Designing a minibinder against a bacterial heme-binding protein

The target is a bacterial heme-binding protein with this sequence: MYQSYQLSHSDALKIITAIQAELEKNQKGAAIAVVDAQGELMAFLRTDGCRLPSINIAINKAFTAARERKESAEIGQASRNQGFPMSNFGDMRYTGWGGGVPIVYQGQVVGAVGVSSLPEQEDMKMSRLGANIISGEGGSHA

The starting minibinder is: HRLFREFRRSFARLLRLRERAERGELSPEAREFLETPDMEFVFEMGEILLRSSDRRAVRQILDFIEYGREKLRDQFGV

Folding the sequences together gives this model.
């Protein structure tokens, strides 16, 4: 038996709200997904201007980051560098496109953020912004 | 039926871009993108879907195809 931190639905809503506010400042549309540590969807928001393919891609980016405990772009880089096909993961939800970021609290991956429908570097920036809402809260309490 | 027709049309366009890349008609950067592991997975899944009577994955595969095509268009103009 062991204990672990769990991402709350209130934490997920904070993340969604923070990313949504930033998208509105820049007049951009995207899909925002927050998943738990197992990669299962907890919260989702499609903002106006999001392209339809990005709905599933955002969820997939978050899933990948939670399950692999790394940014989705790092998984894509590992696939290229090591020469293994993405099909080796055995689940269609795995992707190496950037924009999935794990949420770390007290050294544990408690979930992930996925953002899609922006240029890749902007997707990654928005996902990191969301993940830092939680990671920043945990860093000062020991 | 309509979603599967959309998949066929979109996948056919993507296949033609790969053929152009193989003929040297696209930039090296566009060819490199088409050869990434994610795009290789998209081609593999699209080929399987074309031959399958099971259409449950059409939306997911179409989303991957359209996302890849959007990146090609936005980054490489094709």
């Amino acid at each position: 038996m062991y204990q672990s931190y769990q991402l709350s639905h209130s934490d997920a809503l904070k993340i969604i709200t923070a990313i949504q506010a930033e998208l509105e400042k820049n007049q951009k549309g995207a899909a925002i997904a927050v998943v738990d540590a197992q990669g299962e969807l907890m919260a989702f928001l499609r903002t106006d201007g999001c392209r339809l393919p990005s709905i599933n891609i955002a969820i997939n980016k978050a899933f990948t980051a939670a399950r692999e405990r790394k940014e989705s772009a790092e998984i894509g880089q590992a696939s290229r560098n090591q020469g293994f096909p993405m099909s080796n993961f055995g689940d269609m939800r795995y992707t190496g496109w950037g924009g999935g970021v794990p949420i770390v609290y007290q050294g544990q991956v408690v979930g992930a953020v996925g953002v899609s429908s922006l240029p890749e570097q902007e997707d990654m920036k928005m996902s990191r912004l969301g993940a830092n809402i939680i990671s920043g809260e945990g860093g000062s309490h020991a | 039926h309509r979603l599967f027709r959309e998949f066929r049309r979109s996948f056919a366009r993507l296949l033609r871009l790969r053929e152009r890349a193989e003929r040297g008609e696209l930039s090296p950067e566009a060819r490199e993108f088409l050869e990434t592991p994610d795009m290789e997975f998209v081609f593999e899944m699209g080929e399987i879907l074309l031959r399958s009577s099971d259409r449950r994955a059409v939306r997911q595969i179409l989303d991957f195809i359209e996302y890849g095509r959007e990146k090609l268009r936005d980054q490489f103009g094709v």

All structures and outcomes here come from computational prediction of the binding interface, not from measurement.

1. With Arg59Leu/Ile61Tyr in the binder, predicted affinity falls sharply relative to the starting design, which remains the current lead. On binder helix 4, Arg59 grazes target Asn56 and Ile61 rests against target Met92. The variant cannot be placed reliably on the target. A tyrosine may be too bulky beside Met92, but the two mutations are not tested separately.

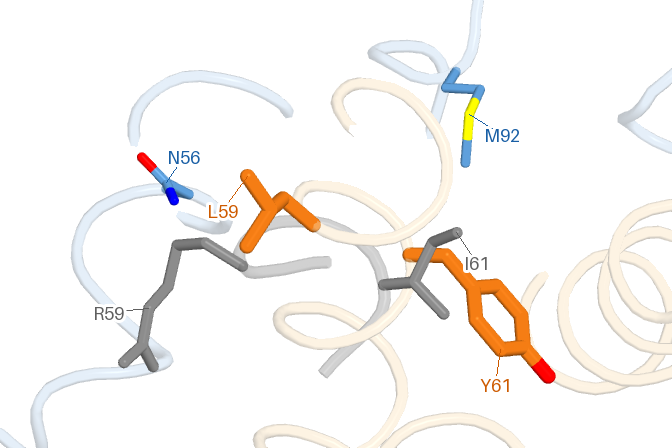
Binder Ile61Tyr and Arg59Leu near target Asn56 and Met92, with old side chains in gray, new ones in orange and target residues in blue. Throughout, dashed lines are the polar contacts of just the one model drawn; the description keeps to bonds found in a majority of the models.

2. The Phe41Ile/Glu66Asp mutations severely compromise predicted affinity. In the current lead, Phe41 on helix 3 lies against target Met86, Ser87 and Met92, while Glu66 on helix 4 meets target Pro53. Both replacements are smaller and may fall short of those partners, though the variant has no dependable docked structure to confirm it.

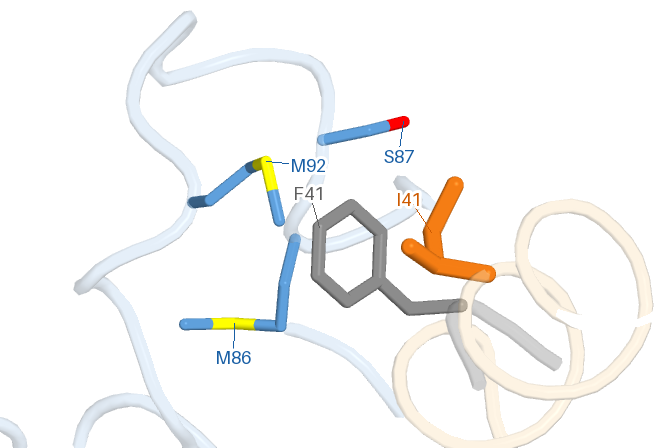
Binder Phe41Ile with target Met86, Ser87 and Met92.

3. Gln75Glu leaves the stability of the modelled complex about unchanged, and is not kept. Neither side chain at this helix 4 position holds a steady contact with the target, which probably explains why the added charge matters so little.

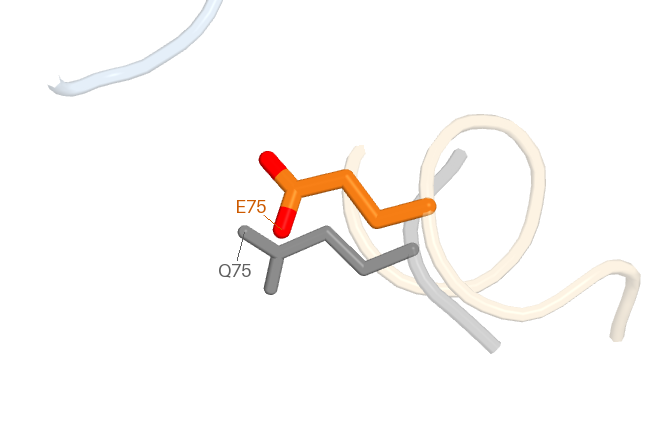
Binder Gln75Glu, with no target residue near enough to draw.

4. Following Asp63Phe, computed affinity drops far below that of the current lead. Binder Asp63, on helix 4, sits against target Pro53 and Asn56 and hydrogen bonds to the latter. Phenylalanine cannot make that bond and needs much more room, either of which could explain why no convincing binding mode emerges.

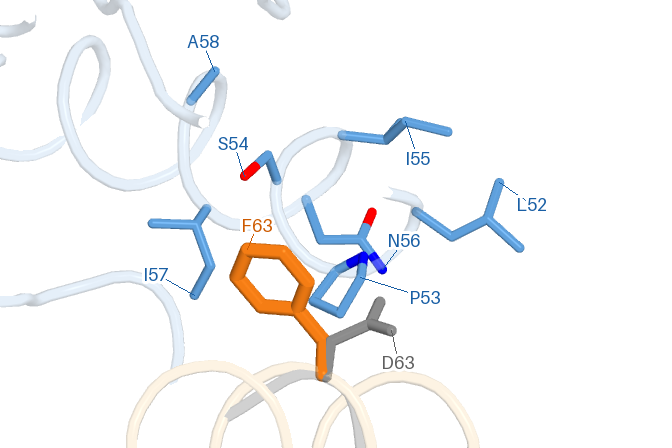
Binder Asp63Phe, laid onto the earlier design's pose, with target residues Leu52 through Ala58.

5. The Phe64Met/Glu70Lys pair badly compromises expected affinity, and the binder's placement becomes uncertain. On helix 4 of the current lead, Phe64 contacts target Ile57 and Glu70 forms a salt bridge with target Arg51. Lysine would swap that attraction for repulsion, a plausible cause, although this variant alone cannot assign the blame.

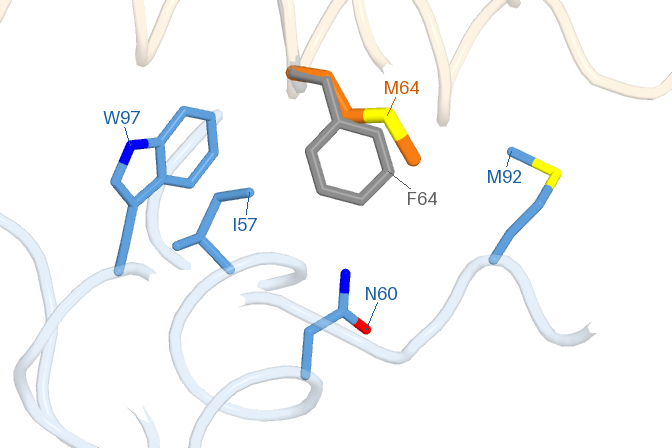
Binder Phe64Met with target Ile57, Asn60, Met92 and Trp97.

6. Glu44Arg strongly destabilizes the predicted complex, leaving no well-defined arrangement. Binder Glu44, on helix 3, only brushes target Ser87, so its contacts do not explain a loss this large. The reversed charge or the longer side chain may be responsible.

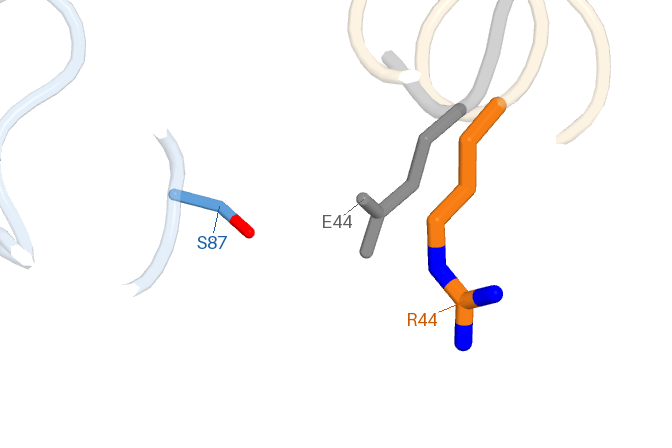
Binder Glu44Arg beside target Ser87.

7. With Phe64Met alone, predicted affinity increases greatly, and this variant becomes the current lead. Where the phenylalanine pressed on target Ile57, methionine lightly touches target Ile57, Met92 and Trp97. Binder Val42 now reaches target Trp97, and binder Gln60 contacts target Asn56 and hydrogen bonds to Asn60. Binder Pro37 loses its contact with target Met86, and binder Lys71 its bond to the target Leu118 backbone. The flexible methionine may let neighbouring residues settle better than the rigid ring did. The result also points to Glu70Lys as the problem in variant 5.

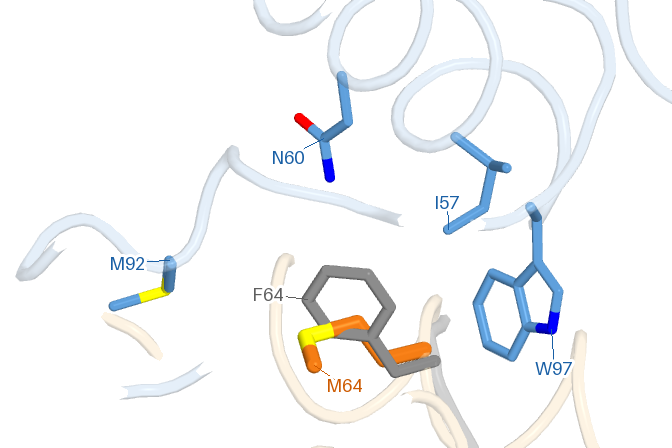
Binder Phe64Met among target Ile57, Asn60, Met92 and Trp97.

8. The Asp74Glu mutation compromises computed affinity. Either acid at this helix 4 position forms a salt bridge with target Arg51. However, binder Gln60 loses its bond to target Asn60 and binder Glu70 leaves target Pro53, even as binder Lys71 regains its backbone bond. Fitting in the extra methylene may shift the helix.

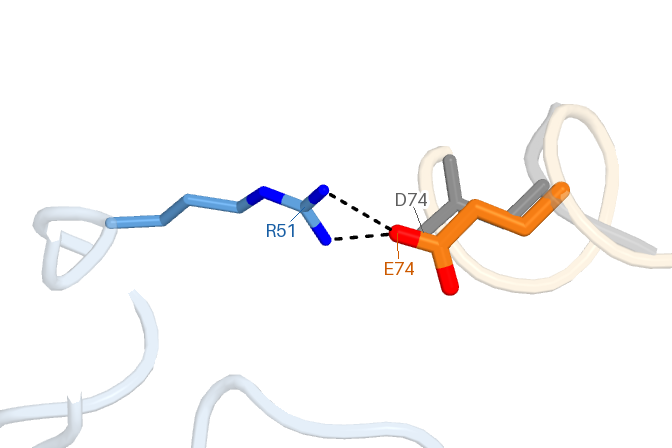
Binder Asp74Glu beside target Arg51.

9. Asp63Ile greatly destabilizes the modelled complex. Isoleucine still meets target Pro53 and Asn56 and adds Ile57, but the hydrogen bond to Asn56 is gone. Other losses include the contact of binder Val42 with target Trp97 and a hydrogen bond from binder Glu44 to target Ser87. Together with Asp63Phe, this suggests that hydrophobic surface cannot replace the polar interaction here.

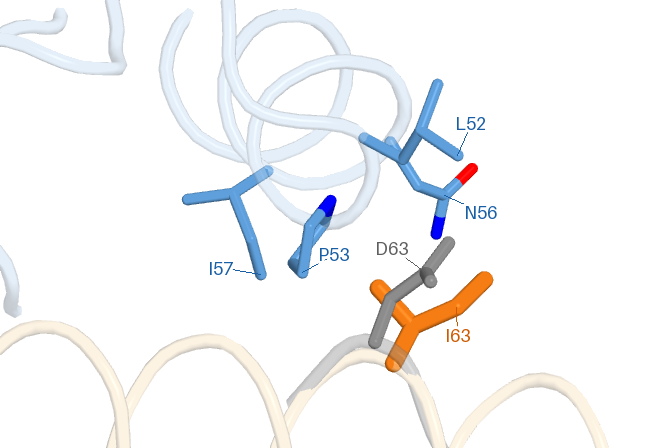
Binder Asp63Ile with target Leu52, Pro53, Asn56 and Ile57.

10. After Arg69Leu/Glu70Asp, expected affinity decreases against the current lead. Binder position 69, on helix 4, has no stable target contact in either form. Asp70 keeps the salt bridge to target Arg51 but lacks the glutamate's contact with target Pro53. Shorter reach is a reasonable explanation, though Arg69Leu could contribute.

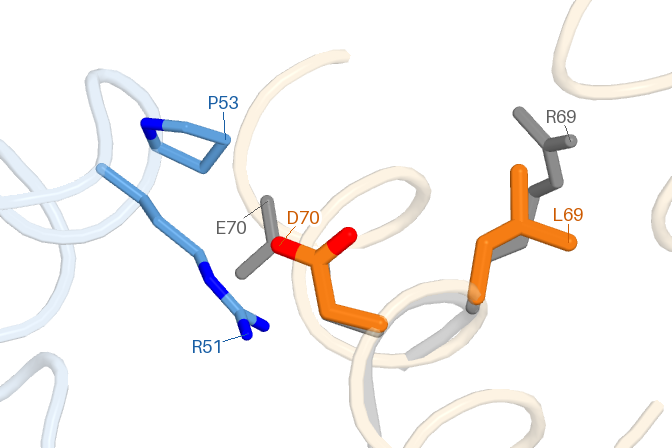
Binder Glu70Asp and Arg69Leu with target Arg51 and Pro53.

11. The Phe41Val/Glu70Trp mutations heavily compromise predicted affinity. Valine retains target Met86 and Ser87 but misses Met92. Tryptophan lies against target Arg51, Ser117 and Leu118, and the salt bridges from binder positions 70 and 74 to Arg51 both disappear. Hydrophobic coverage and charge pairing suffer together, so either mutation may account for the loss.

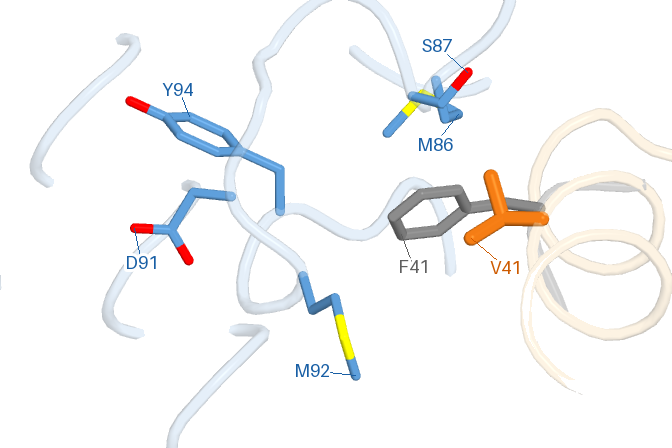
Binder Phe41Val with target Met86, Ser87, Asp91, Met92 and Tyr94.

12. Phe41Thr severely destabilizes the computed complex. Threonine hydrogen bonds to the backbone of target Ser87 but gives up the ring's packing against Met86, Ser87 and Met92, and binder Val42 loses target Trp97. As a single mutation, it is good evidence that this methionine-rich patch prefers a large nonpolar side chain.

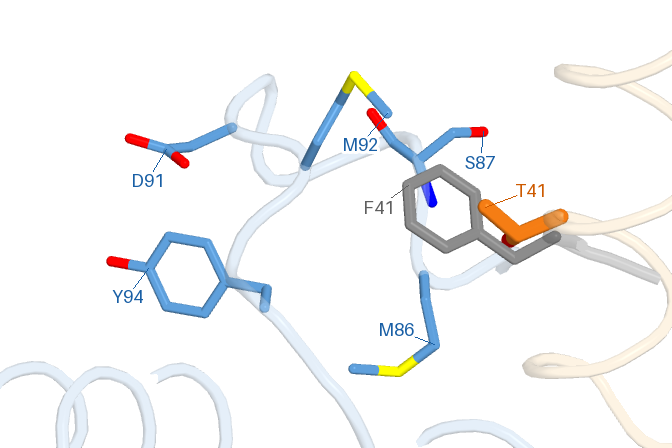
Binder Phe41Thr with target Met86, Ser87, Asp91, Met92 and Tyr94.

13. With Ala57Ser/Lys71Leu, predicted affinity is roughly maintained, and the current lead stays. On binder helix 4, position 57 still touches target Met92 and position 71 still touches target Trp97, although binder Gln60 loses its bond to target Asn60. Serine is nearly as small as alanine, and leucine can presumably stand in for lysine's hydrocarbon stem.

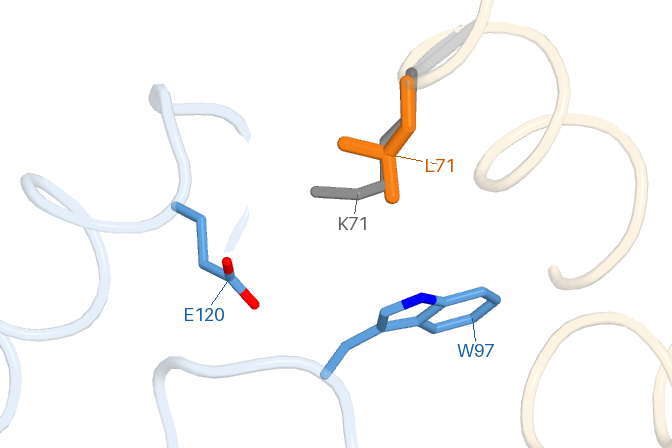
Binder Lys71Leu with target Trp97 and Glu120.

14. The Phe33Tyr/Thr36Arg mutations boost modelled affinity, and both are carried forward. Phe33, on binder helix 2, had no steady target partner, whereas tyrosine, with its added hydroxyl, hydrogen bonds to target Trp97. In the binder loop, Thr36 only skimmed target Arg80, while the longer, positive arginine forms a salt bridge with target Glu120. Binder Asp38 and Lys71 also gain bonds to the target backbone at Trp97 and Leu118 respectively, though binder Arg73 comes near the like-charged target Arg51. Both mutations plausibly help, but their shares are unknown.

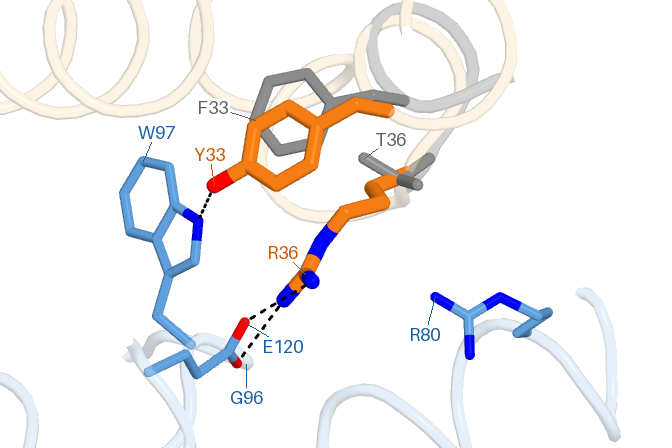
Binder Thr36Arg and Phe33Tyr with target Arg80, Gly96, Trp97 and Glu120.

15. Arg16Glu leaves the predicted stability of the complex essentially unchanged, and is not retained. This helix 1 position does not engage the target with either charge. Elsewhere, binder Pro37 regains target Met86 and binder Arg73 no longer sits close to target Arg51, with no clear net benefit.

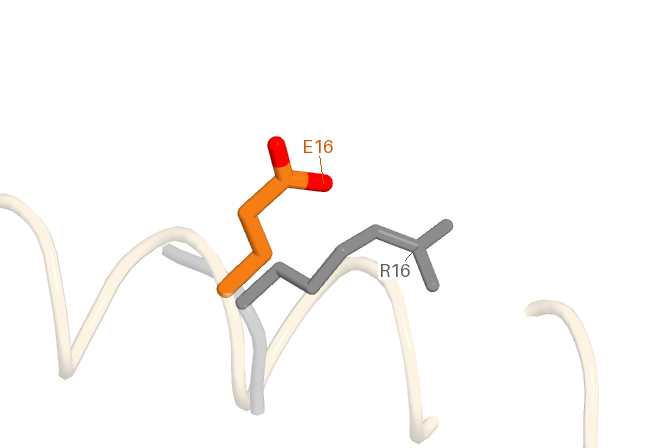
Binder Arg16Glu, with no target residue close enough to show.

16. Following Tyr33Gln/Gln60Asn, computed affinity decreases relative to the current lead. Gln33 touches target Trp97 without the tyrosine's hydrogen bond. On helix 4, the shorter Asn60 of the binder bonds to target Asn56, giving up the bond to target Asn60 and the contact with Met92. New hydrogen bonds from binder Arg36 to the target Gly96 backbone and from binder Asp38 to target Thr95 apparently do not compensate. Either mutation could be responsible.

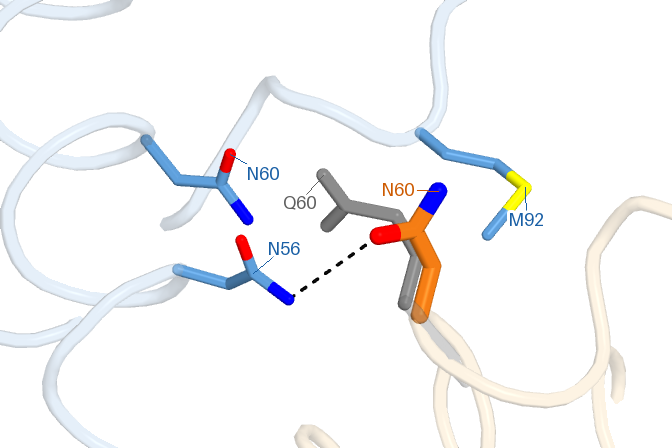
Binder Gln60Asn with target Asn56, Asn60 and Met92.

17. The Arg59His mutation spares expected affinity, and the current lead is unchanged. Histidine, like arginine, makes only glancing contact with target Asn56, which suggests that binder position 59 is peripheral.

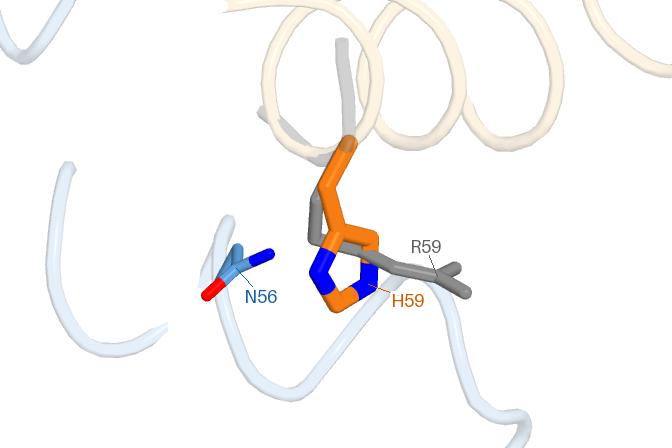
Binder Arg59His beside target Asn56.

18. Ile61Leu/Gln75Glu stabilizes the modelled complex, and this variant becomes the current lead. Leu61 keeps the contact with target Met92, and Glu75 has no steady partner. Binder Asp38 gains packing and a hydrogen bond with target Thr95, and binder Pro37 meets target Met86. In exchange, binder Ala57 loses target Met92, and binder Tyr67 loses a bond to target Ser116. Gln75Glu alone was neutral, albeit in the starting design, so leucine's different branching is the likelier cause.

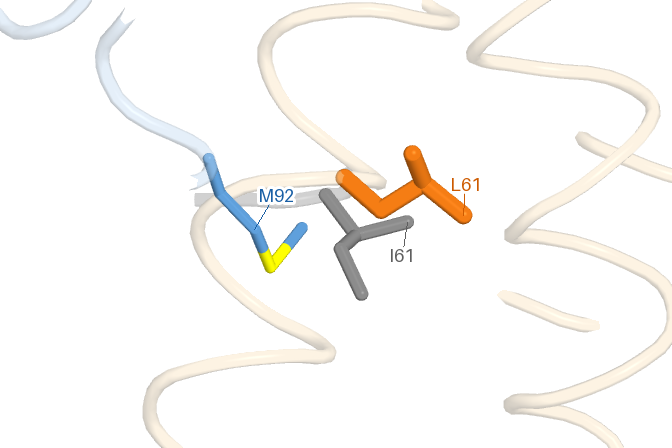
Binder Ile61Leu beside target Met92.

19. With Phe41Val/Glu66Gln, predicted affinity falls far below that of the current lead. Gln66 preserves the contact with target Pro53, but Val41 reaches only target Met86, losing Ser87 and Met92. The missing ring is the probable cause, in line with every other mutation at binder position 41, though removing the charge at position 66 may contribute.

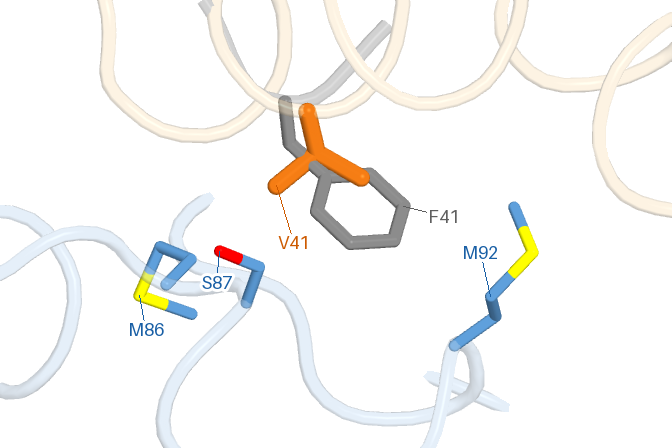
Binder Phe41Val with target Met86, Ser87 and Met92.

The best design overall is variant 18, which carries Phe33Tyr/Thr36Arg/Ile61Leu/Phe64Met/Gln75Glu. Its interface is modelled with confidence, and its predicted binding is far better than that of the starting design.

Its sequence is: HRLFREFRRSFARLLRLRERAERGELSPEAREYLERPDMEFVFEMGEILLRSSDRRAVRQLLDMIEYGREKLRDEFGV

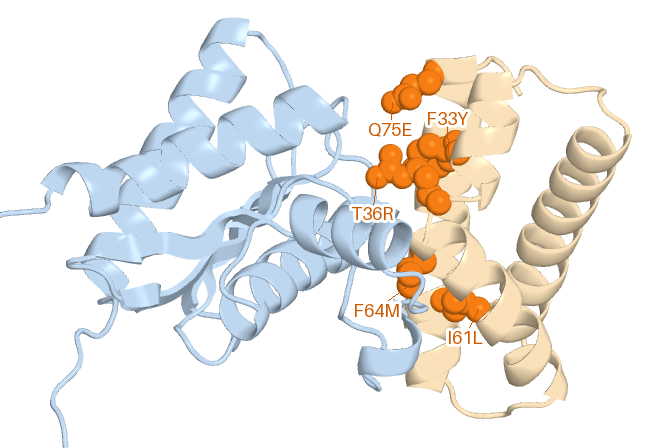
The whole final complex, with the target in pale blue, the binder in pale orange and side chains that differ from the start as orange spheres.

Against this target, the predictions favor a hydrophobic centre supplied by binder helices 3 and 4. That means a large nonpolar ring, Phe41, across target Met86, Ser87 and Met92, probably leucine at position 61 against target Met92, and a flexible methionine in place of phenylalanine at position 64 beside target Trp97. Binder Tyr67, which meets target Ile57 and Trp97 and bonds to Lys61, and binder Asp38, which bonds along target Thr95 to Trp97, also look important, although neither was mutated.

Around that centre, the predictions favor polar side chains of suitable length. Binder Asp63 pairs with target Asn56, binder Gln60 with target Asn60, and binder Glu70 and Asp74 with target Arg51. Binder Tyr33 and Arg36, favored as a pair, extend the interface through a hydrogen bond to target Trp97 and a salt bridge to target Glu120.

The changes to avoid in the binder, on these predictions, are a smaller residue at 41, a hydrophobic one at 63, arginine at 44 and loss of the acid at 70. Even exchanging aspartate and glutamate opposite target Arg51 can cost predicted affinity while the salt bridge survives. Binder positions 16 and 75, which make no steady target contact, tolerate the charge changes tried.